Side-chain requirements of a minibinder against a bacterial zinc-dependent peptidase

The site considered here, on a bacterial zinc-dependent peptidase, is built largely from loops and helices, and mixes nonpolar side chains with charged and polar groups. The chemical problem is to cover the first without stranding the second, since a polar group stripped of water needs a new partner. A helical minibinder of 63 residues is altered round by round, and each variant is compared with the parent sequence, meaning the best design so far. All structures and binding outcomes here are computed, not measured.

The target sequence is: MKKFKILIFLLCEINDKALAELKSHLQNVFGLDVEVTSHSVDLSFAYNERRKQYSGEEILRKAEKNKRNSHEKWLLIADVDLYSDGLNFIFGLANPYSGVSIISLTRLRQQFYGKPENEKLFIERLKKEATHELGHLFYLGHCMDKKCVMHFSNSLYDTDVKSDYFCERCQKLLFNMKT

The starting binder sequence is: MLKMLLSMSLEEIKKFLKENAKDQDAYIEIMIKIIEEGEDDEDFEEVDYILAKIIYIYDSYMA

Computed backbone of the complex, before any changes:
Amino acid sequence: MKKFKILIFLLCEINDKALAELKSHLQNVFGLDVEVTSHSVDLSFAYNERRKQYSGEEILRKAEKNKRNSHEKWLLIADVDLYSDGLNFIFGLANPYSGVSIISLTRLRQQFYGKPENEKLFIERLKKEATHELGHLFYLGHCMDKKCVMHFSNSLYDTDVKSDYFCERCQKLLFNMKT
Amino acid sequence: MLKMLLSMSLEEIKKFLKENAKDQDAYIEIMIKIIEEGEDDEDFEEVDYILAKIIYIYDSYMA
Repeated sequence: MKKFKILIFLLCEINDKALAELKSHLQNVFGLDVEVTSHSVDLSFAYNERRKQYSGEEILRKAEKNKRNSHEKWLLIADVDLYSDGLNFIFGLANPYSGVSIISLTRLRQQFYGKPENEKLFIERLKKEATHELGHLFYLGHCMDKKCVMHFSNSLYDTDVKSDYFCERCQKLLFNMKT
Repeated sequence: MLKMLLSMSLEEIKKFLKENAKDQDAYIEIMIKIIEEGEDDEDFEEVDYILAKIIYIYDSYMA
């Protein structure tokens, strides 16, 4: 039986409560060990001056060079505004070939939108986006159920209306992956 | 199914999925079958490779 683990790589500072709740949530929904490490990295190599955003693909590509095994599933957490080619922005990105994913905290905060800080809402959004990208690393595609965490979020509203857990269909596939 | 898909080009896999995974239920059953075949033969790396390929293809036509 192949045993997986989830590694969270912190590329930024994150509220201790938010991190604790995220770690607990991921351990619960995946049923796997979650380890957290901090890593100081200069992301300027991924910066697009015209967009004033960072390429998710370039960040993933660089991180993948350091990955040595297939039983680890990596989640990078950054606090920079991300884009992917063809999109105005992304909340996250995953590469199932490498087992590496990234999410950005930037657009999950009310402050990005000029609104008062809301820690509870931030943590809810963080859990949903992290679960979504890691789901891709376990080969879950986008789900048609708007309440499933694997439903595609084209906007923050889409993230806010979906749940932070997998629907029964997605759980069926995930279970087969772990066993 | 696993050995068949491993022998296919990207275009052949795309055609296979368009014909056999027309909805989410069909997609999930195909993925589960691939996993089960890999467990029987202990071809875990090959399973991971083909599943990654399929998820990229599936999301492209479901999006």

1. If binder methionine 31 to tyrosine and lysine 53 to leucine are tested together, the variant is predicted to come out behind the parent sequence. The swaps enlarge a nonpolar side chain on the third helix and remove a charge from the fourth. Neither the starting design nor the variant is placed reliably on the target, so no contacts explain the difference. The starting sequence stays.

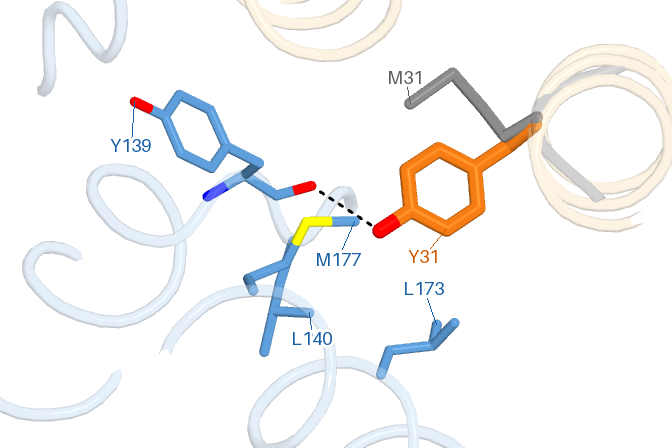
Methionine 31 to tyrosine near target Tyr139, Leu140, Leu173 and Met177, with the old binder laid onto the new pose, the old side chain gray, the new one orange and target residues blue. The close-ups each come from a single predicted structure, whose polar contacts are dashed; only those that persist from model to model count as bonds in the text.

2. The variant with binder glutamate 39 to lysine is judged to have better predicted binding, and becomes the parent sequence. The binder now takes up a credible position, with Lys39 of its third helix resting against Thr179, the last residue of the target chain. A long, positive side chain may suit this chain end better than an acid, although the uncertain earlier placement prevents a direct comparison of contacts.

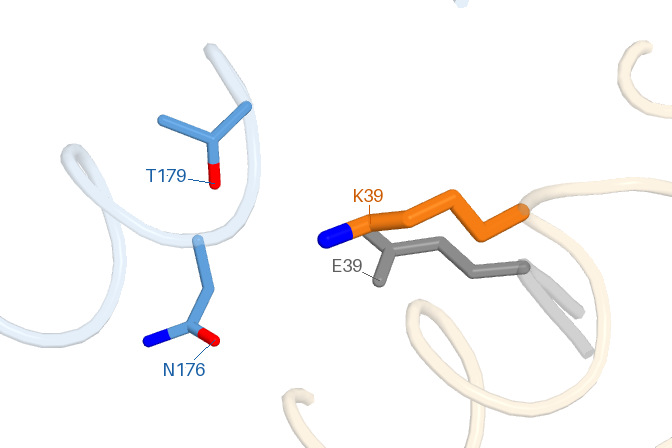
Glutamate 39 to lysine, with target Asn176 and Thr179.

3. For binder glutamate 29 to leucine with tyrosine 58 to leucine, predicted binding is sharply down. In the parent sequence, Glu29 forms a salt bridge with target Lys172, while Tyr58, on the fourth helix, lies against target Gly141. Leucine can supply neither the charge nor the broad ring, and the variant has no dependable placement. This round cannot divide the loss between the swaps, and both are discarded.

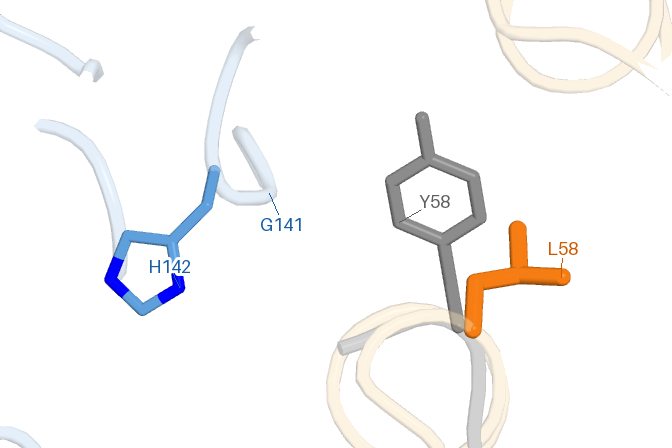
Tyrosine 58 to leucine near target Gly141 and His142, with the variant laid onto the earlier design's pose.

4. Binder glutamate 29 to serine, paired with lysine 39 to glutamine, is predicted to be unfavorable. Both replacements are polar but neutral. Serine cannot form the salt bridge to target Lys172, and glutamine is shorter than the lysine that meets target Thr179. Either change could account for the now uncertain binding mode, and the parent sequence stands.

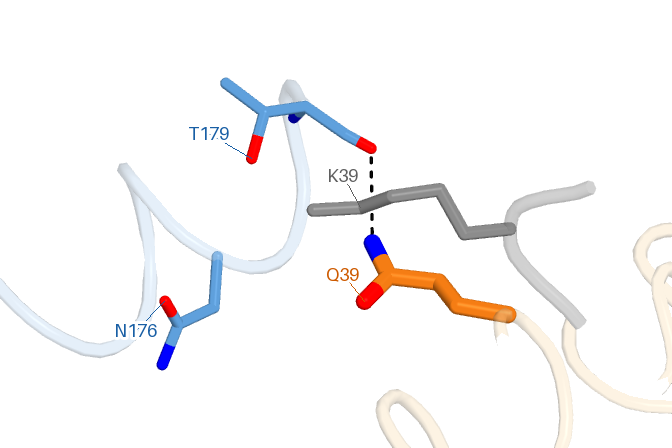
Lysine 39 to glutamine, with target Asn176 and Thr179.

5. Binder isoleucine 32 to tyrosine with aspartate 59 to serine probably binds far more loosely than the parent sequence, according to the prediction. Ile32 nestles among Lys172, Leu173 and Asn176 on a target helix, where a tyrosine ring may be too bulky. Asp59 lies against target Gly141 and His142 and hydrogen-bonds to the His142 backbone, which serine may be too short to reach. The variant cannot be positioned with confidence, and the pair is dropped without either swap being singled out.

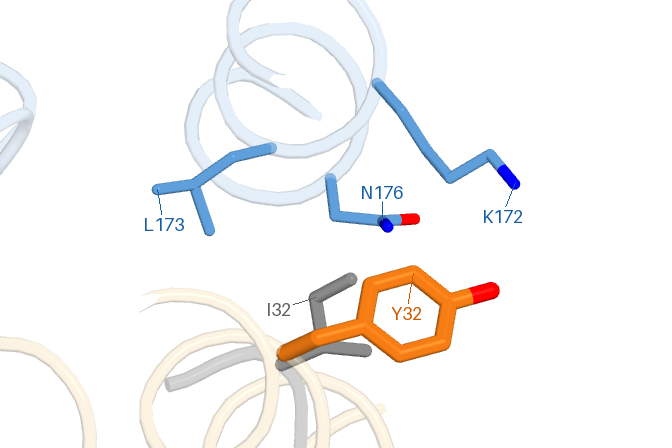
Isoleucine 32 to tyrosine, with target Lys172, Leu173 and Asn176.

6. If binder glutamate 29 to lysine is combined with glutamate 36 to phenylalanine, the modelled result falls far behind the parent sequence. The first swap puts a positive charge where an acid pairs with target Lys172. The second puts a hydrophobic ring where the glutamate only grazes target Asn176. Charge repulsion is a plausible reason that no firm placement emerges, but the phenylalanine may contribute. Neither is retained.

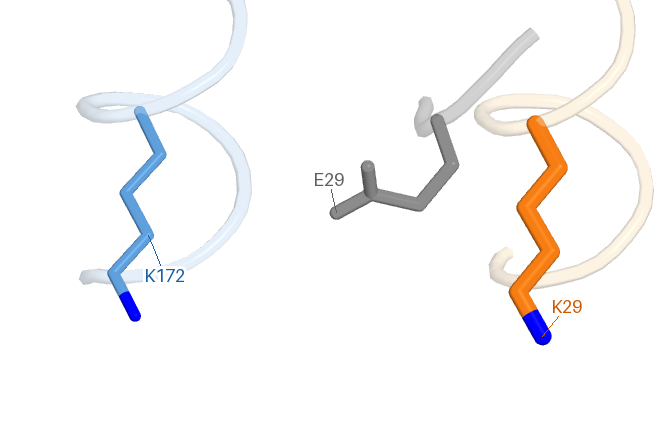
Glutamate 29 to lysine, with target Lys172.

7. The variant with binder tyrosine 49 to histidine is judged about equivalent in predicted binding. Either ring, projecting from the fourth helix, makes only glancing contact with target Tyr97, which may be why the exchange matters little. Next door, binder Asp48 gains a salt bridge with target Lys73 and loses a hydrogen bond to target Ser70. The parent sequence keeps its tyrosine.

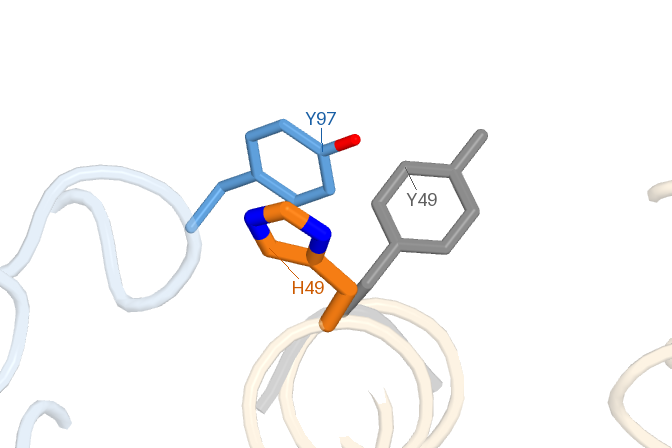
Tyrosine 49 to histidine, with target Tyr97.

8. With binder methionine 31 to tyrosine and aspartate 59 to phenylalanine, predicted binding is down. Met31 fits against target Tyr139 and Leu173, and a rigid ring may adapt less readily there than a flexible thioether. The phenylalanine side chain, for its part, cannot hydrogen-bond to the target His142 backbone. The binding mode becomes unresolved and the pair is set aside. Tyr31 has now appeared in two losing variants, though never alone.

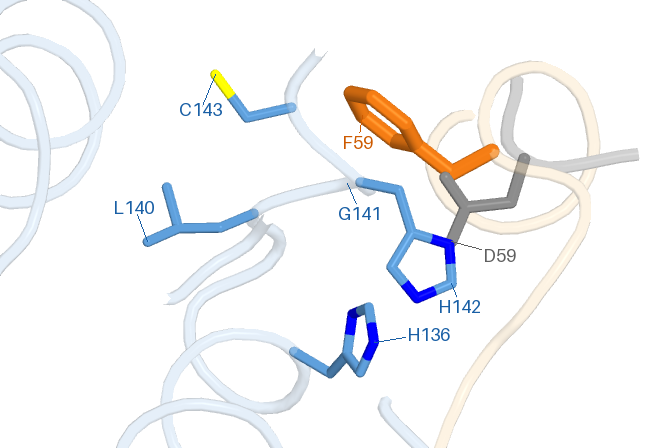
Aspartate 59 to phenylalanine near target His136 and the Leu140 to Cys143 loop, with the variant laid onto the earlier design's pose.

9. Binder tyrosine 27 to phenylalanine is computed to be unfavorable. Tyr27, on the third helix, hydrogen-bonds to the backbone of target Tyr139. The swap removes only the hydroxyl, yet the variant no longer has a trustworthy placement. This suggests that the hydrogen bond helps fix the helix against the target loop, and the tyrosine stays.

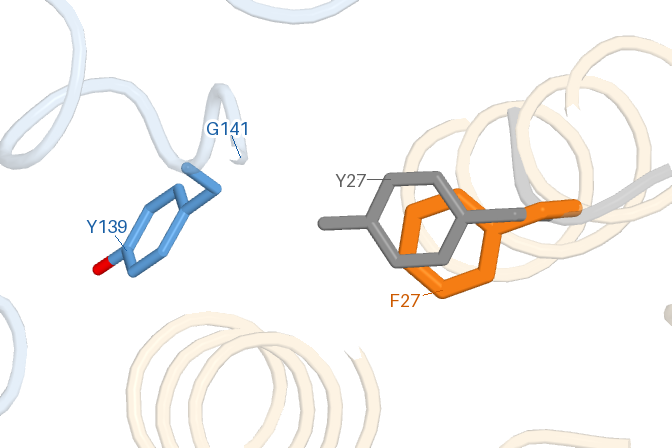
Tyrosine 27 to phenylalanine, with target Tyr139 and Gly141.

10. Binder isoleucine 28 to glutamine is expected to bind much more loosely than the parent sequence. Ile28 leans on target Arg169, whose side chain offers a hydrocarbon stretch as well as a charged tip. Glutamine replaces a compact, branched, nonpolar group with a longer polar one, which probably fits that surface poorly. No convincing complex results, and the swap is rejected.

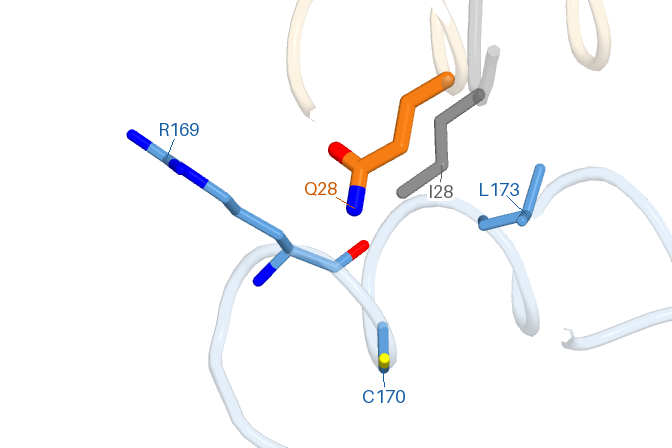
Isoleucine 28 to glutamine, with target Arg169, Cys170 and Leu173.

11. If binder glutamate 29 to leucine is tested alone, it should come out behind the parent sequence in predicted binding. The salt bridge to target Lys172 is no longer possible, and the placement becomes doubtful. Every variant lacking this acid has lost ground, consistent with a need for the charge pair, so Glu29 stays. The loss is smaller than in round 3, implying that tyrosine 58 to leucine adds a cost of its own there.

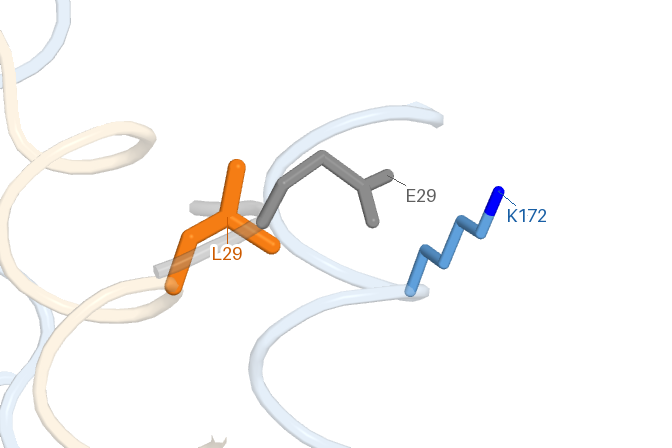
Glutamate 29 to leucine, with target Lys172.

12. The variant with binder aspartate 59 to glutamate is judged better in predicted binding and is carried forward. Glu59 preserves the contacts with target Gly141 and His142, including the backbone hydrogen bond, and adds a second hydrogen bond to His142. The extra methylene presumably gives the carboxylate the reach to make both, which neither serine nor phenylalanine could offer. The gain comes even though binder Asp48 stops packing against target Tyr139.

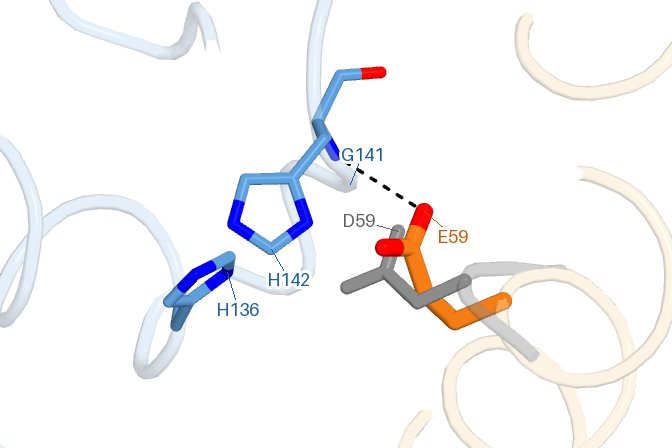
Aspartate 59 to glutamate, with target His136, Gly141 and His142.

13. For binder lysine 53 to serine, predicted binding is steeply down. Lys53 lies along target Tyr97, and lysine's long chain can cover an aromatic ring while keeping its charge in water. Serine is probably too small to do so, and the binder loses its defined position. Leucine here also belonged to a losing pair in round 1, so nonpolar bulk alone may not suffice. Lys53 is kept.

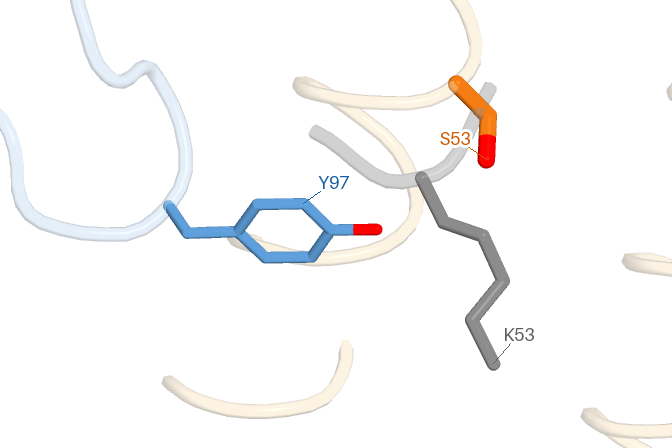
Lysine 53 to serine near target Tyr97, with the variant laid onto the earlier design's pose.

14. Binder isoleucine 28 to tyrosine is predicted to be strongly unfavorable. A large ring replaces the side chain resting on target Arg169, and no reliable arrangement of the two proteins remains. Since glutamine fares badly too, the position appears to need something both compact and nonpolar. The parent sequence is unchanged.

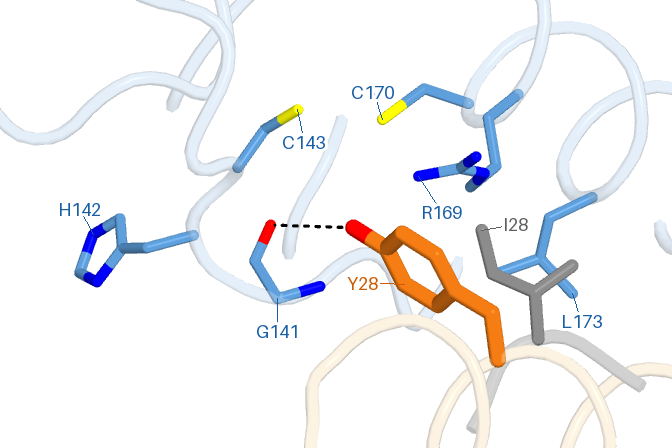
Isoleucine 28 to tyrosine, with target Gly141, His142, Cys143, Arg169, Cys170 and Leu173.

15. Binder glutamine 24 to tyrosine with aspartate 48 to glutamate is expected to bind far more tightly, and becomes the parent sequence. On the third helix, Gln24 touches target Cys143 and Arg169 and hydrogen-bonds to the latter. Tyr24 trades that bond for one to the target Gly141 backbone and spreads across Gly141, His142, Cys143, Arg169 and Cys170. On the fourth helix, Glu48 keeps the aspartate's hydrogen bonds to target Ser70 and Tyr139, moves its salt bridge from Lys2 to Lys73, and packs against Phe4 and Tyr139. Binder Phe44 also leaves target Lys2 and gains Met177, while binder Glu45 meets target Ser70. Both swaps plausibly bury more surface while keeping polar groups paired, but their shares cannot be separated.

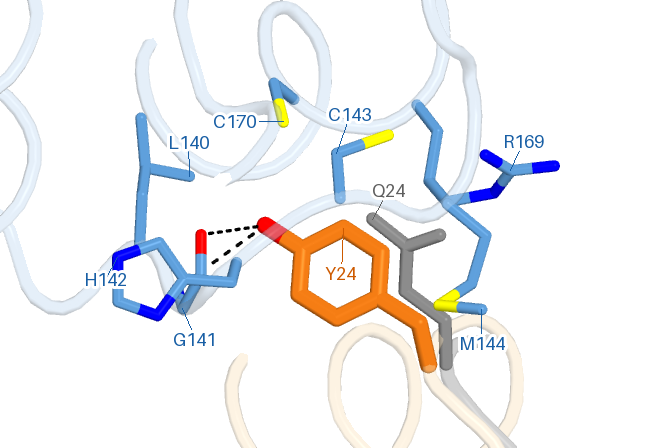
Glutamine 24 to tyrosine, with the target loop from Leu140 to Met144, Arg169 and Cys170.

16. If binder lysine 15 to glutamate is tested, it is predicted to come out about level with the parent sequence. The position lies on the second helix, and neither residue makes a persistent contact with the target, which probably explains why reversing the charge has so little effect. The swap is not adopted.

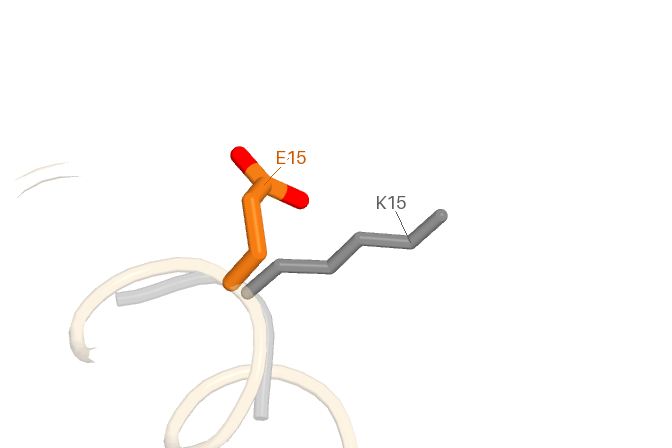
Lysine 15 to glutamate, with no target residue close enough to be drawn.

The best design is the one from round 15, with a confidently modelled interface and far better predicted binding than the start. It carries glutamine 24 to tyrosine, glutamate 39 to lysine, aspartate 48 to glutamate and aspartate 59 to glutamate.

Its sequence is: MLKMLLSMSLEEIKKFLKENAKDYDAYIEIMIKIIEEGKDDEDFEEVEYILAKIIYIYESYMA

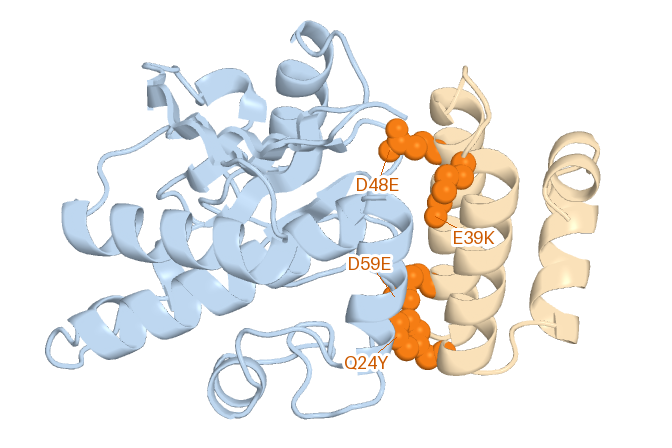
The whole final complex, with the target pale blue, the binder pale orange and the side chains that differ from the start as orange spheres.

The predictions favor an interface carried by the binder's third and fourth helices. On the third, they favor tyrosines at 24 and 27 that hydrogen-bond to the backbone of the target's Tyr139 to Gly141 loop, a compact nonpolar residue at 28 against target Arg169, an acid at 29 facing target Lys172, and lysine at 39 by target Thr179. Binder Met31, Ile32 and Ile35 cover target Leu173, Asn176 and Met177, and binder Asp25 pairs with target Arg169, though none of these is tested alone.

On the fourth helix, the predictions favor glutamate at 48 among target Ser70, Lys73 and Tyr139, a long lysine at 53 over target Tyr97, and glutamate at 59 reaching target His142. The evidence for 48, as for 24, comes from their joint swap. Binder Phe44, Leu51, Ala52, Ile55 and Tyr56 supply further packing in the model, while positions 15 and 49 tolerate the swaps tried. The predictions count against removing the hydroxyl at 27 or the negative charge at 29, placing glutamine or a bulky ring at 28, and shortening 53 to serine. Less certainly, they also disfavor tyrosine at 31 or 32, leucine at 58, and a neutral residue at 59.